A binder for this fragment of XerD, a site-specific recombinase from Bacillaceae, faces a mixed chemical problem. The site is largely helical, with hydrophobic side chains lying among histidines, lysines and arginine, so the binder must cover nonpolar surface while accommodating the polar groups beside it.

Target sequence: MAMRNHLLFKLLATTGMRRSEIVELTWKQIDLSNNTIRIYGKGKKERLLPLHPMVVPLIKSYMGSLEEYQLHPSQPVFLNKNGKKLNPRGLHKIFIFI

Starting minibinder, 87 residues: MDLADLFIKIFRRMFNFYDEVKNDPKFDSLDEFIKAMKEADGKFIEILAEIDKEGEVSDEDVRKLLRIYREYERIYERYVKKWKEQQ

Backbone model:
């Protein structure tokens, strides 16, 4: 999960995403052809953010660690140890201890 | 302030610096900065992997994290200084 956690830090640092938004992120929100990420914010407002050039390779490296079915557009980007969506409690544990 | 917030902040500063200098022809150290950041990233990932394997964060892990945090700070400060000298 070290690649996941590294990407979490860099994505938060470059996008300003809320922690609640990052745990809900799915692959359909990431457009690697245009290097953008779509975020659904409070009030169902949608915003489109650029993916930082130094983060794009980190996303691709993380994708390389996943199985094909985990990359389907409806699947969560960030997974726990059981291959399920990382929940806010799991994310909080990571950030509290480091 | 927790340690995670420190890392998010230093990464934000480093990425903002990259964005400012990537198109500056006078800054001749961009590749060196990227290489230094990638080398520090490797050490950071190793520490994160140790913590994940352990299931908890030890006092030794905190010391390792603070050491790599200071390394990121030194990299940032070094290359900001080089850039300012070229202005």
């Amino acid at each position: 999960m070290a690649m996941r956690n590294h990407l979490l830090f860099k994505l938060l640092a470059t996008t300003g995403m809320r922690r609640s938004e990052i745990v809900e992120l799915t692959w359909k929100q990431i457009d690697l052809s245009n290097n953008t990420i779509r975020i659904y914010g409070k009030g169902k407002k949608e915003r489109l953010l650029p993916l930082h050039p130094m983060v794009v390779p980190l996303i691709k490296s993380y994708m390389g660690s996943l199985e094909e079915y985990q990359l389907h557009p409806s699947q969560p980007v960030f997974l726990n140890k059981n291959g399920k969506k990382l929940n806010p409690r799991g994310l909080h544990k990571i950030f509290i201890f480091i | 302030m927790d340690l995670a917030d420190l890392f998010i902040k230093i990464f934000r500063r480093m990425f903002n610096f990259y964005d400012e200098v990537k198109n500056d022809p006078k800054f001749d150290s961009l590749d060196e900065f990227i290489k230094a950041m990638k080398e520090a990233d490797g050490k950071f990932i190793e520490i994160l992997a140790e913590i994940d394997k352990e299931g908890e964060v030890s006092d030794e892990d905190v010391r390792k994290l603070l050491r790599i945090y200071r390394e990121y700070e030194r990299i940032y400060e070094r290359y900001v200084k080089k850039w300012k000298e070229q202005q």

All structures and binding outcomes described here were predicted by computation rather than measured.

## Variant 1: L3I/V57L

Binder Leu3, in helix 1, rested against target Ile98, and loop residue Val57 against target Phe97. The L3I/V57L pair made for an essentially unchanged binder in the prediction. Ile3 kept its partner, while Leu57 had no lasting one, suggesting that the Phe97 contact was dispensable or offset by contacts gained elsewhere. The starting design was retained.

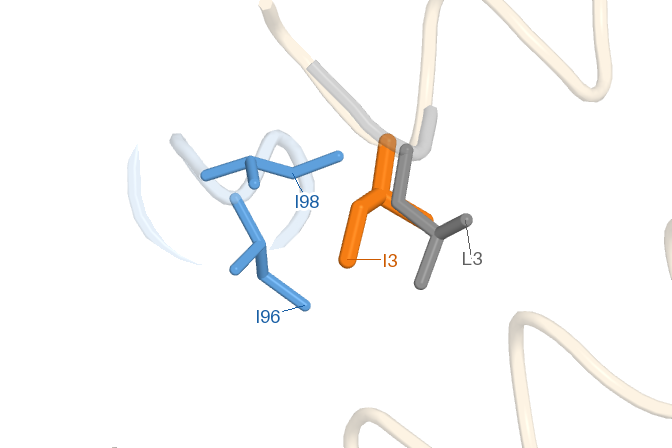
L3I near target Ile96 and Ile98, with the old side chain gray, the new one orange and target residues blue. The close-ups each come from a single predicted structure, whose polar contacts are dashed; the text follows the consensus of the predictions, so the two can differ.

## Variant 2: F44H/I47L

In binder helix 2, Phe44 lay against target His6 and Phe9, whereas Ile47 made no persistent contact. With F44H/I47L, the modelled interaction was undermined. His44 kept both neighbors and hydrogen-bonded to His6, but binder Phe7 lost target Phe9. A more polar ring may have suited this patch poorly, although Leu47 could also have contributed.

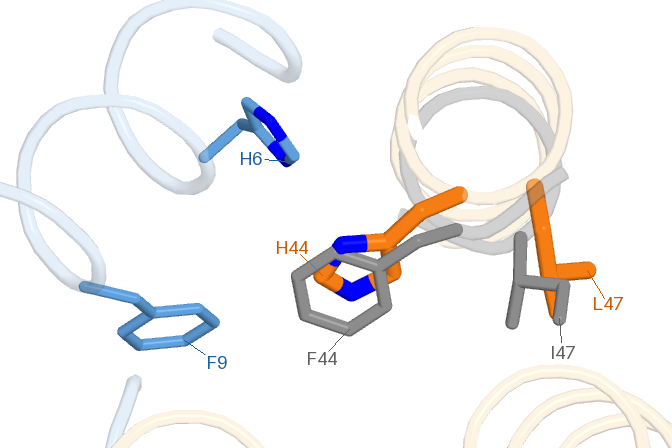
F44H/I47L with target His6 and Phe9.

## Variant 3: D41N/A49M

Asp41, in binder helix 2, touched target His6 and formed a salt bridge with target Lys10; Ala49 only grazed target Ala2. D41N/A49M was predicted to lower affinity sharply. Met49 settled against Ala2, and Asn41 kept His6 but offered Lys10 only a neutral hydrogen bond. Loss of the charge pair was the likeliest cause.

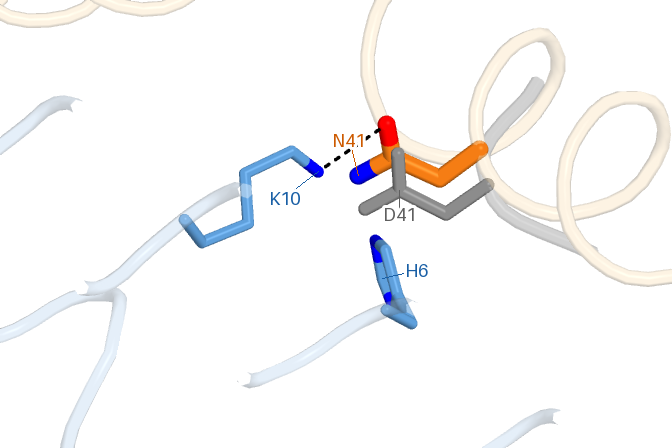
D41N with target His6 and Lys10.

## Variant 4: F11E/F15D

In binder helix 1, Phe11 covered target Phe9 and Lys10, and Phe15 nestled among target Lys10, Thr14, His52, Met54 and Val55. F11E/F15D made for a far worse predicted binder. No reliable binding arrangement emerged. Carboxylates are costly to strip of water, so they were probably poor replacements for these rings, even near a lysine.

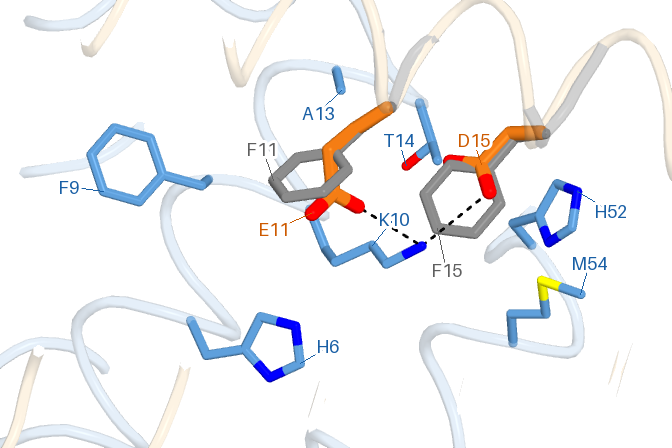
F11E/F15D with target residues including Phe9, Lys10, His52 and Met54.

## Variant 5: L3V/Y18M

Binder Leu3 contacted target Ile98, and Tyr18, farther along helix 1, met target His52 and Met54. After L3V/Y18M, the computed interaction was largely undisturbed. Val3 added target Phe97, while Met18 kept only Met54, which binder Ile34 and Met37 now also reached. Gains and losses may have balanced.

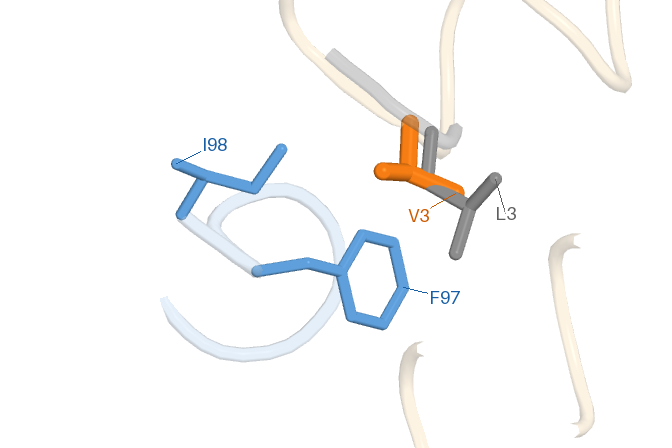
L3V with target Phe97 and Ile98.

## Variant 6: I8L/F44L

Ile8, in binder helix 1, sat against target Leu12 and Ala13, and Phe44 against target His6 and Phe9. In silico, I8L/F44L greatly lowered affinity. Leu8 added Phe9, but Leu44 lost it and scarcely reached His6. Together with variant 2, this suggested a need for a large nonpolar ring at position 44, though neither variant isolated it.

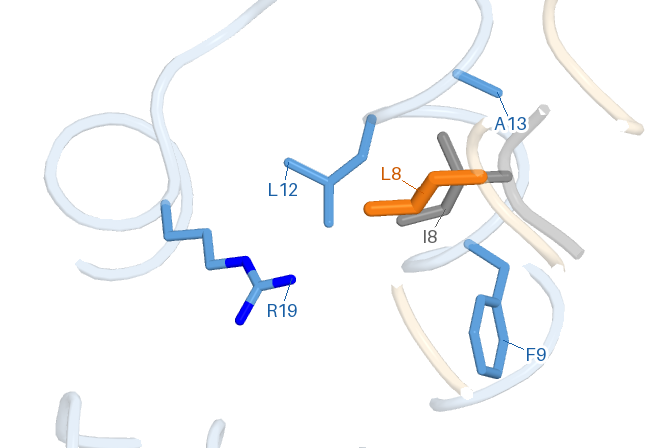
I8L with target Phe9, Leu12, Ala13 and Arg19.

## Variant 7: L3V/D41Q

Binder Leu3 adjoined target Ile98, and Asp41 paired with target Lys10 beside His6. L3V/D41Q made for a much poorer binder in the model, which could not place it with confidence. Because L3V had been tolerated in variant 5, suspicion again fell on removing the negative charge at position 41.

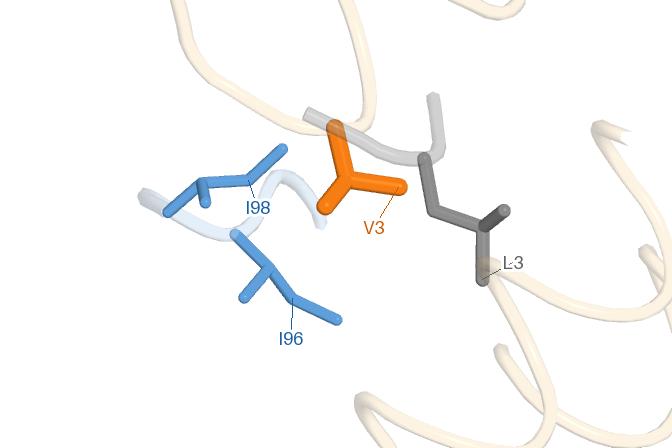
L3V with target Ile96 and Ile98.

## Variant 8: R12W/F15S

Arg12, in binder helix 1, hydrogen-bonded to the backbone of target Ala13, and Phe15 filled the patch around target Thr14 and Met54. Owing to R12W/F15S, the predicted interaction was weakened. Trp12 leaned on Ala13 without that bond, and Ser15 kept only target His52, adding a backbone hydrogen bond. Serine was probably too small and polar to replace the lost packing.

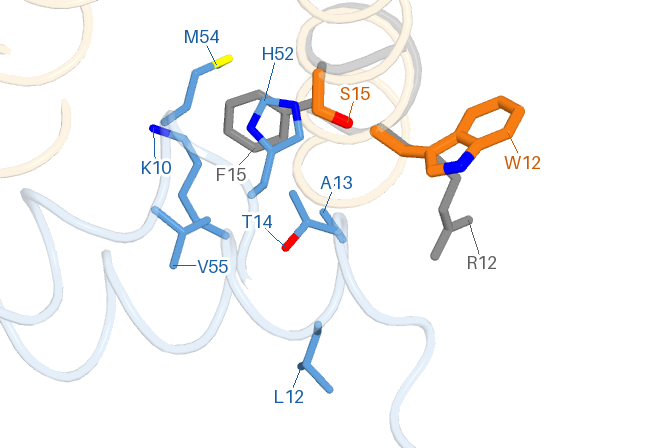
R12W/F15S with target residues including Ala13, Thr14, His52 and Met54.

## Variant 9: I8V/V57I

Binder Ile8 touched target Leu12 and Ala13, and Val57 touched target Phe97. I8V/V57I was not expected to alter affinity appreciably. Val8 kept both partners, apparently without needing the extra carbon, and Ile57 shifted to target Ile96. The starting sequence remained the best design so far.

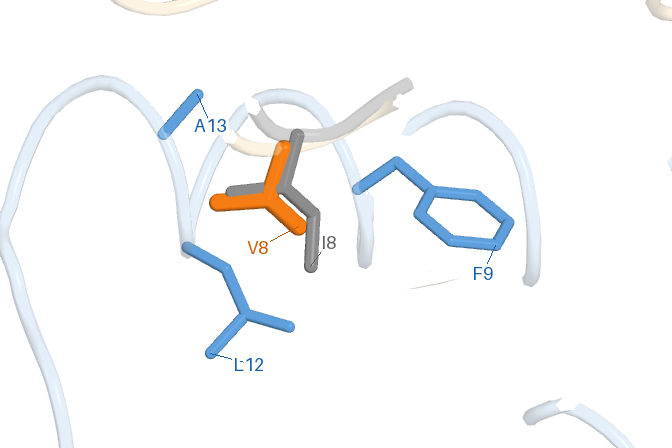
I8V with target Phe9, Leu12 and Ala13.

## Variant 10: D19M/V57L

Asp19, in binder helix 1, hydrogen-bonded to target His52, while Val57 lay on target Phe97. D19M/V57L made for a better predicted binder and became the best design so far.

Met19 spread across target His52 and Pro53, whereas Leu57 only brushed target Ile96. Binder Tyr18 also reached Pro53, binder Phe15 gained a backbone hydrogen bond to His52, and binder Met37 met target Met54. Since V57L had brought no gain in variant 1, nonpolar packing against this target loop was the more plausible explanation.

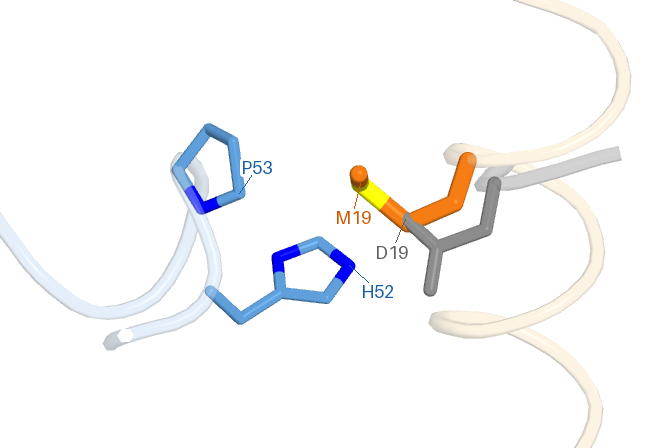
D19M with target His52 and Pro53.

## Variant 11: I8V/L66I

In the new background, binder Ile8 contacted target Phe9, Leu12 and Ala13; Leu66, in helix 3, had no stable target partner. With I8V/L66I, the modelled interaction was essentially undisturbed. Val8 preserved those contacts and Ile66 gained none, consistent with two conservative substitutions. Neither was kept.

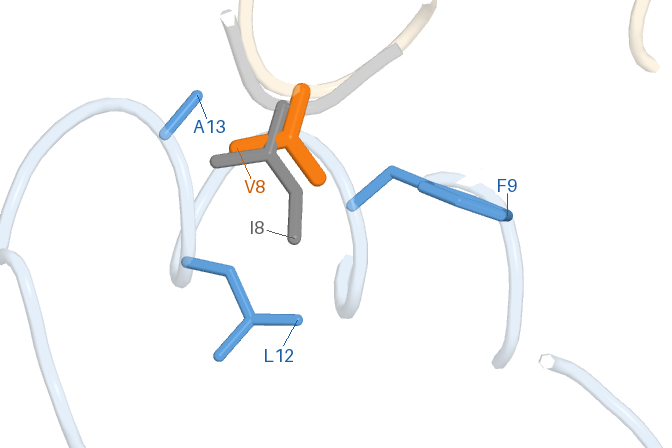
I8V beside target Phe9, Leu12 and Ala13.

## Variant 12: F15L/K53R

Binder Phe15 still touched target Lys10, Thr14, His52, Met54 and Val55, while Lys53, in helix 2, lacked a regular contact. F15L/K53R was predicted to raise affinity, and both substitutions joined the best design so far.

Leu15 gave up Lys10 and Val55 but retained the others, including the backbone hydrogen bond to His52. Arg53 found no partner. The contacts did not explain the gain, although leucine may have fitted more comfortably or favored the helix.

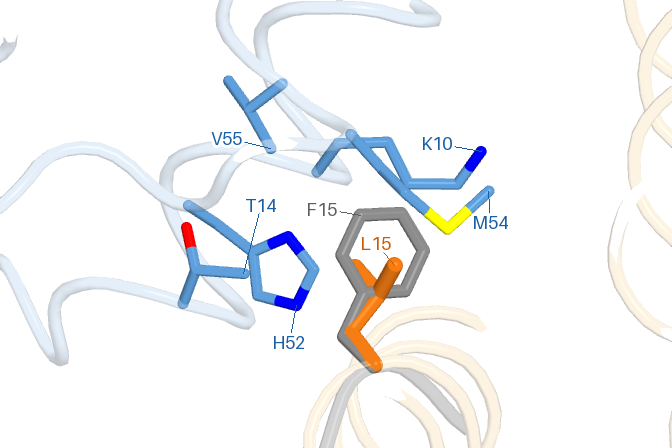
F15L with target Lys10, Thr14, His52, Met54 and Val55.

## Variant 13: M19D/I45L

Binder Met19 covered target His52 and Pro53, and Ile45, in helix 2, met target His6. M19D/I45L made for a worse binder in the prediction. Leu45 added target Ala2, while Asp19 recovered its hydrogen bond to His52 but lost Pro53. This mirrored variant 10, supporting the inference that the loop preferred nonpolar coverage.

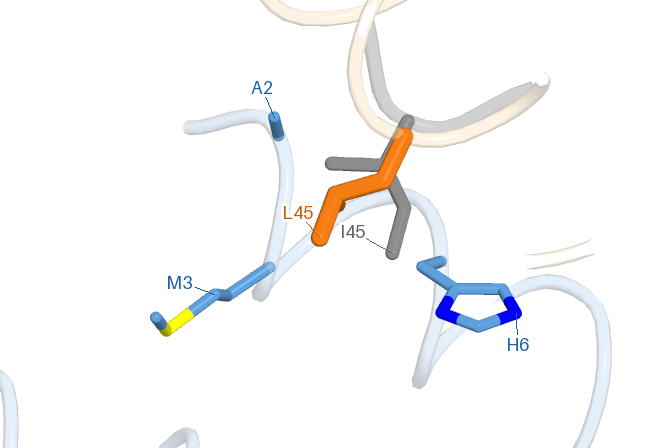
I45L with target Ala2, Met3 and His6.

## Variant 14: L48S/E56Y

Leu48, in binder helix 2, lay across target Ala2, Asn5 and His6; loop residue Glu56 had no consistent contact. After L48S/E56Y, the computed interaction was about as before. Ser48 kept Ala2 and hydrogen-bonded to Asn5, and Tyr56 skimmed target Phe97. That bond and new packing elsewhere may have compensated for the smaller side chain. The pair was not adopted.

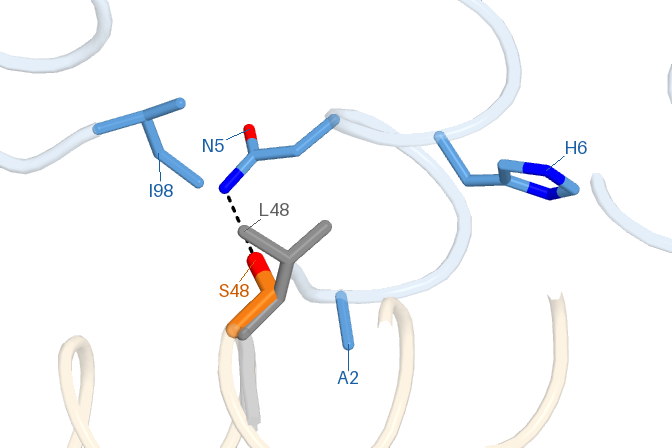
L48S with target Ala2, Asn5, His6 and Ile98.

## Variant 15: M37W/E56W

Met37, in binder helix 2, rested on target Met54, while Glu56 had no settled partner. In silico, M37W/E56W lowered affinity severely. Trp37 still touched Met54, and Trp56 made no lasting contact, so the contacts left the loss unexplained. Crowding by a bulky, rigid indole was one possibility.

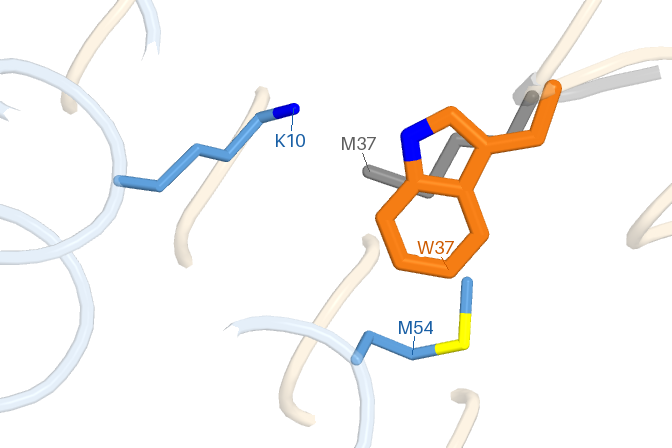
M37W with target Lys10 and Met54.

## Variant 16: L3I/Y18F

Binder Leu3 touched target Ile98, and Tyr18 spanned target His52, Pro53 and Met54. L3I/Y18F made for a practically unchanged predicted binder and was not carried forward. Ile3 added target Phe97, and Phe18 kept the same neighbors, suggesting that the tyrosine hydroxyl mattered little.

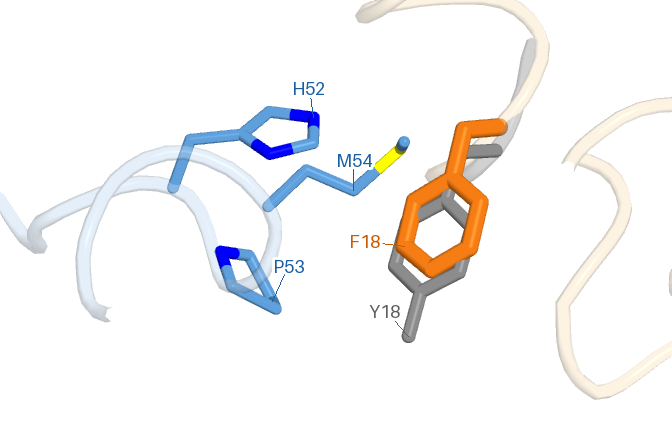
Y18F with target His52, Pro53 and Met54.

## The final design

The best design overall was variant 12, which carried F15L/D19M/K53R/V57L. It was predicted to bind better than the starting design, with a confidently modelled interface.

Final sequence: MDLADLFIKIFRRMLNFYMEVKNDPKFDSLDEFIKAMKEADGKFIEILAEIDREGELSDEDVRKLLRIYREYERIYERYVKKWKEQQ

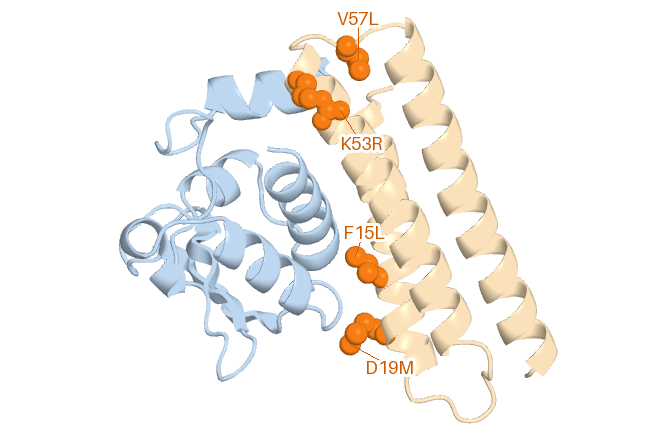
The final complex, with the target pale blue, the binder pale orange and side chains that differ from the start as orange spheres.

The predictions favored a mostly nonpolar face on binder helices 1 and 2. In helix 1, this meant isoleucine or valine at position 8 and Phe11 against target Phe9, followed by Leu15, Tyr18 and Met19 against the target loop from His52 to Met54. Position 18 also accepted phenylalanine or methionine. In helix 2, the predictions favored negatively charged Asp41 opposite target Lys10, and Phe44 against target His6 and Phe9. Binder Asp5 and Arg12 supplied polar links to target Arg19 and the Ala13 backbone, respectively, though neither was tested alone.

Binder positions 3 and 57 tolerated aliphatic exchanges, and position 48 accepted serine. Because substitutions came in pairs, individual liabilities remained inferences, but the predictions argued against neutralizing Asp41, replacing Phe44 with histidine or leucine, placing acidic or small polar residues in the patch formed by positions 11, 15 and 19, and introducing tryptophans at positions 37 and 56 together.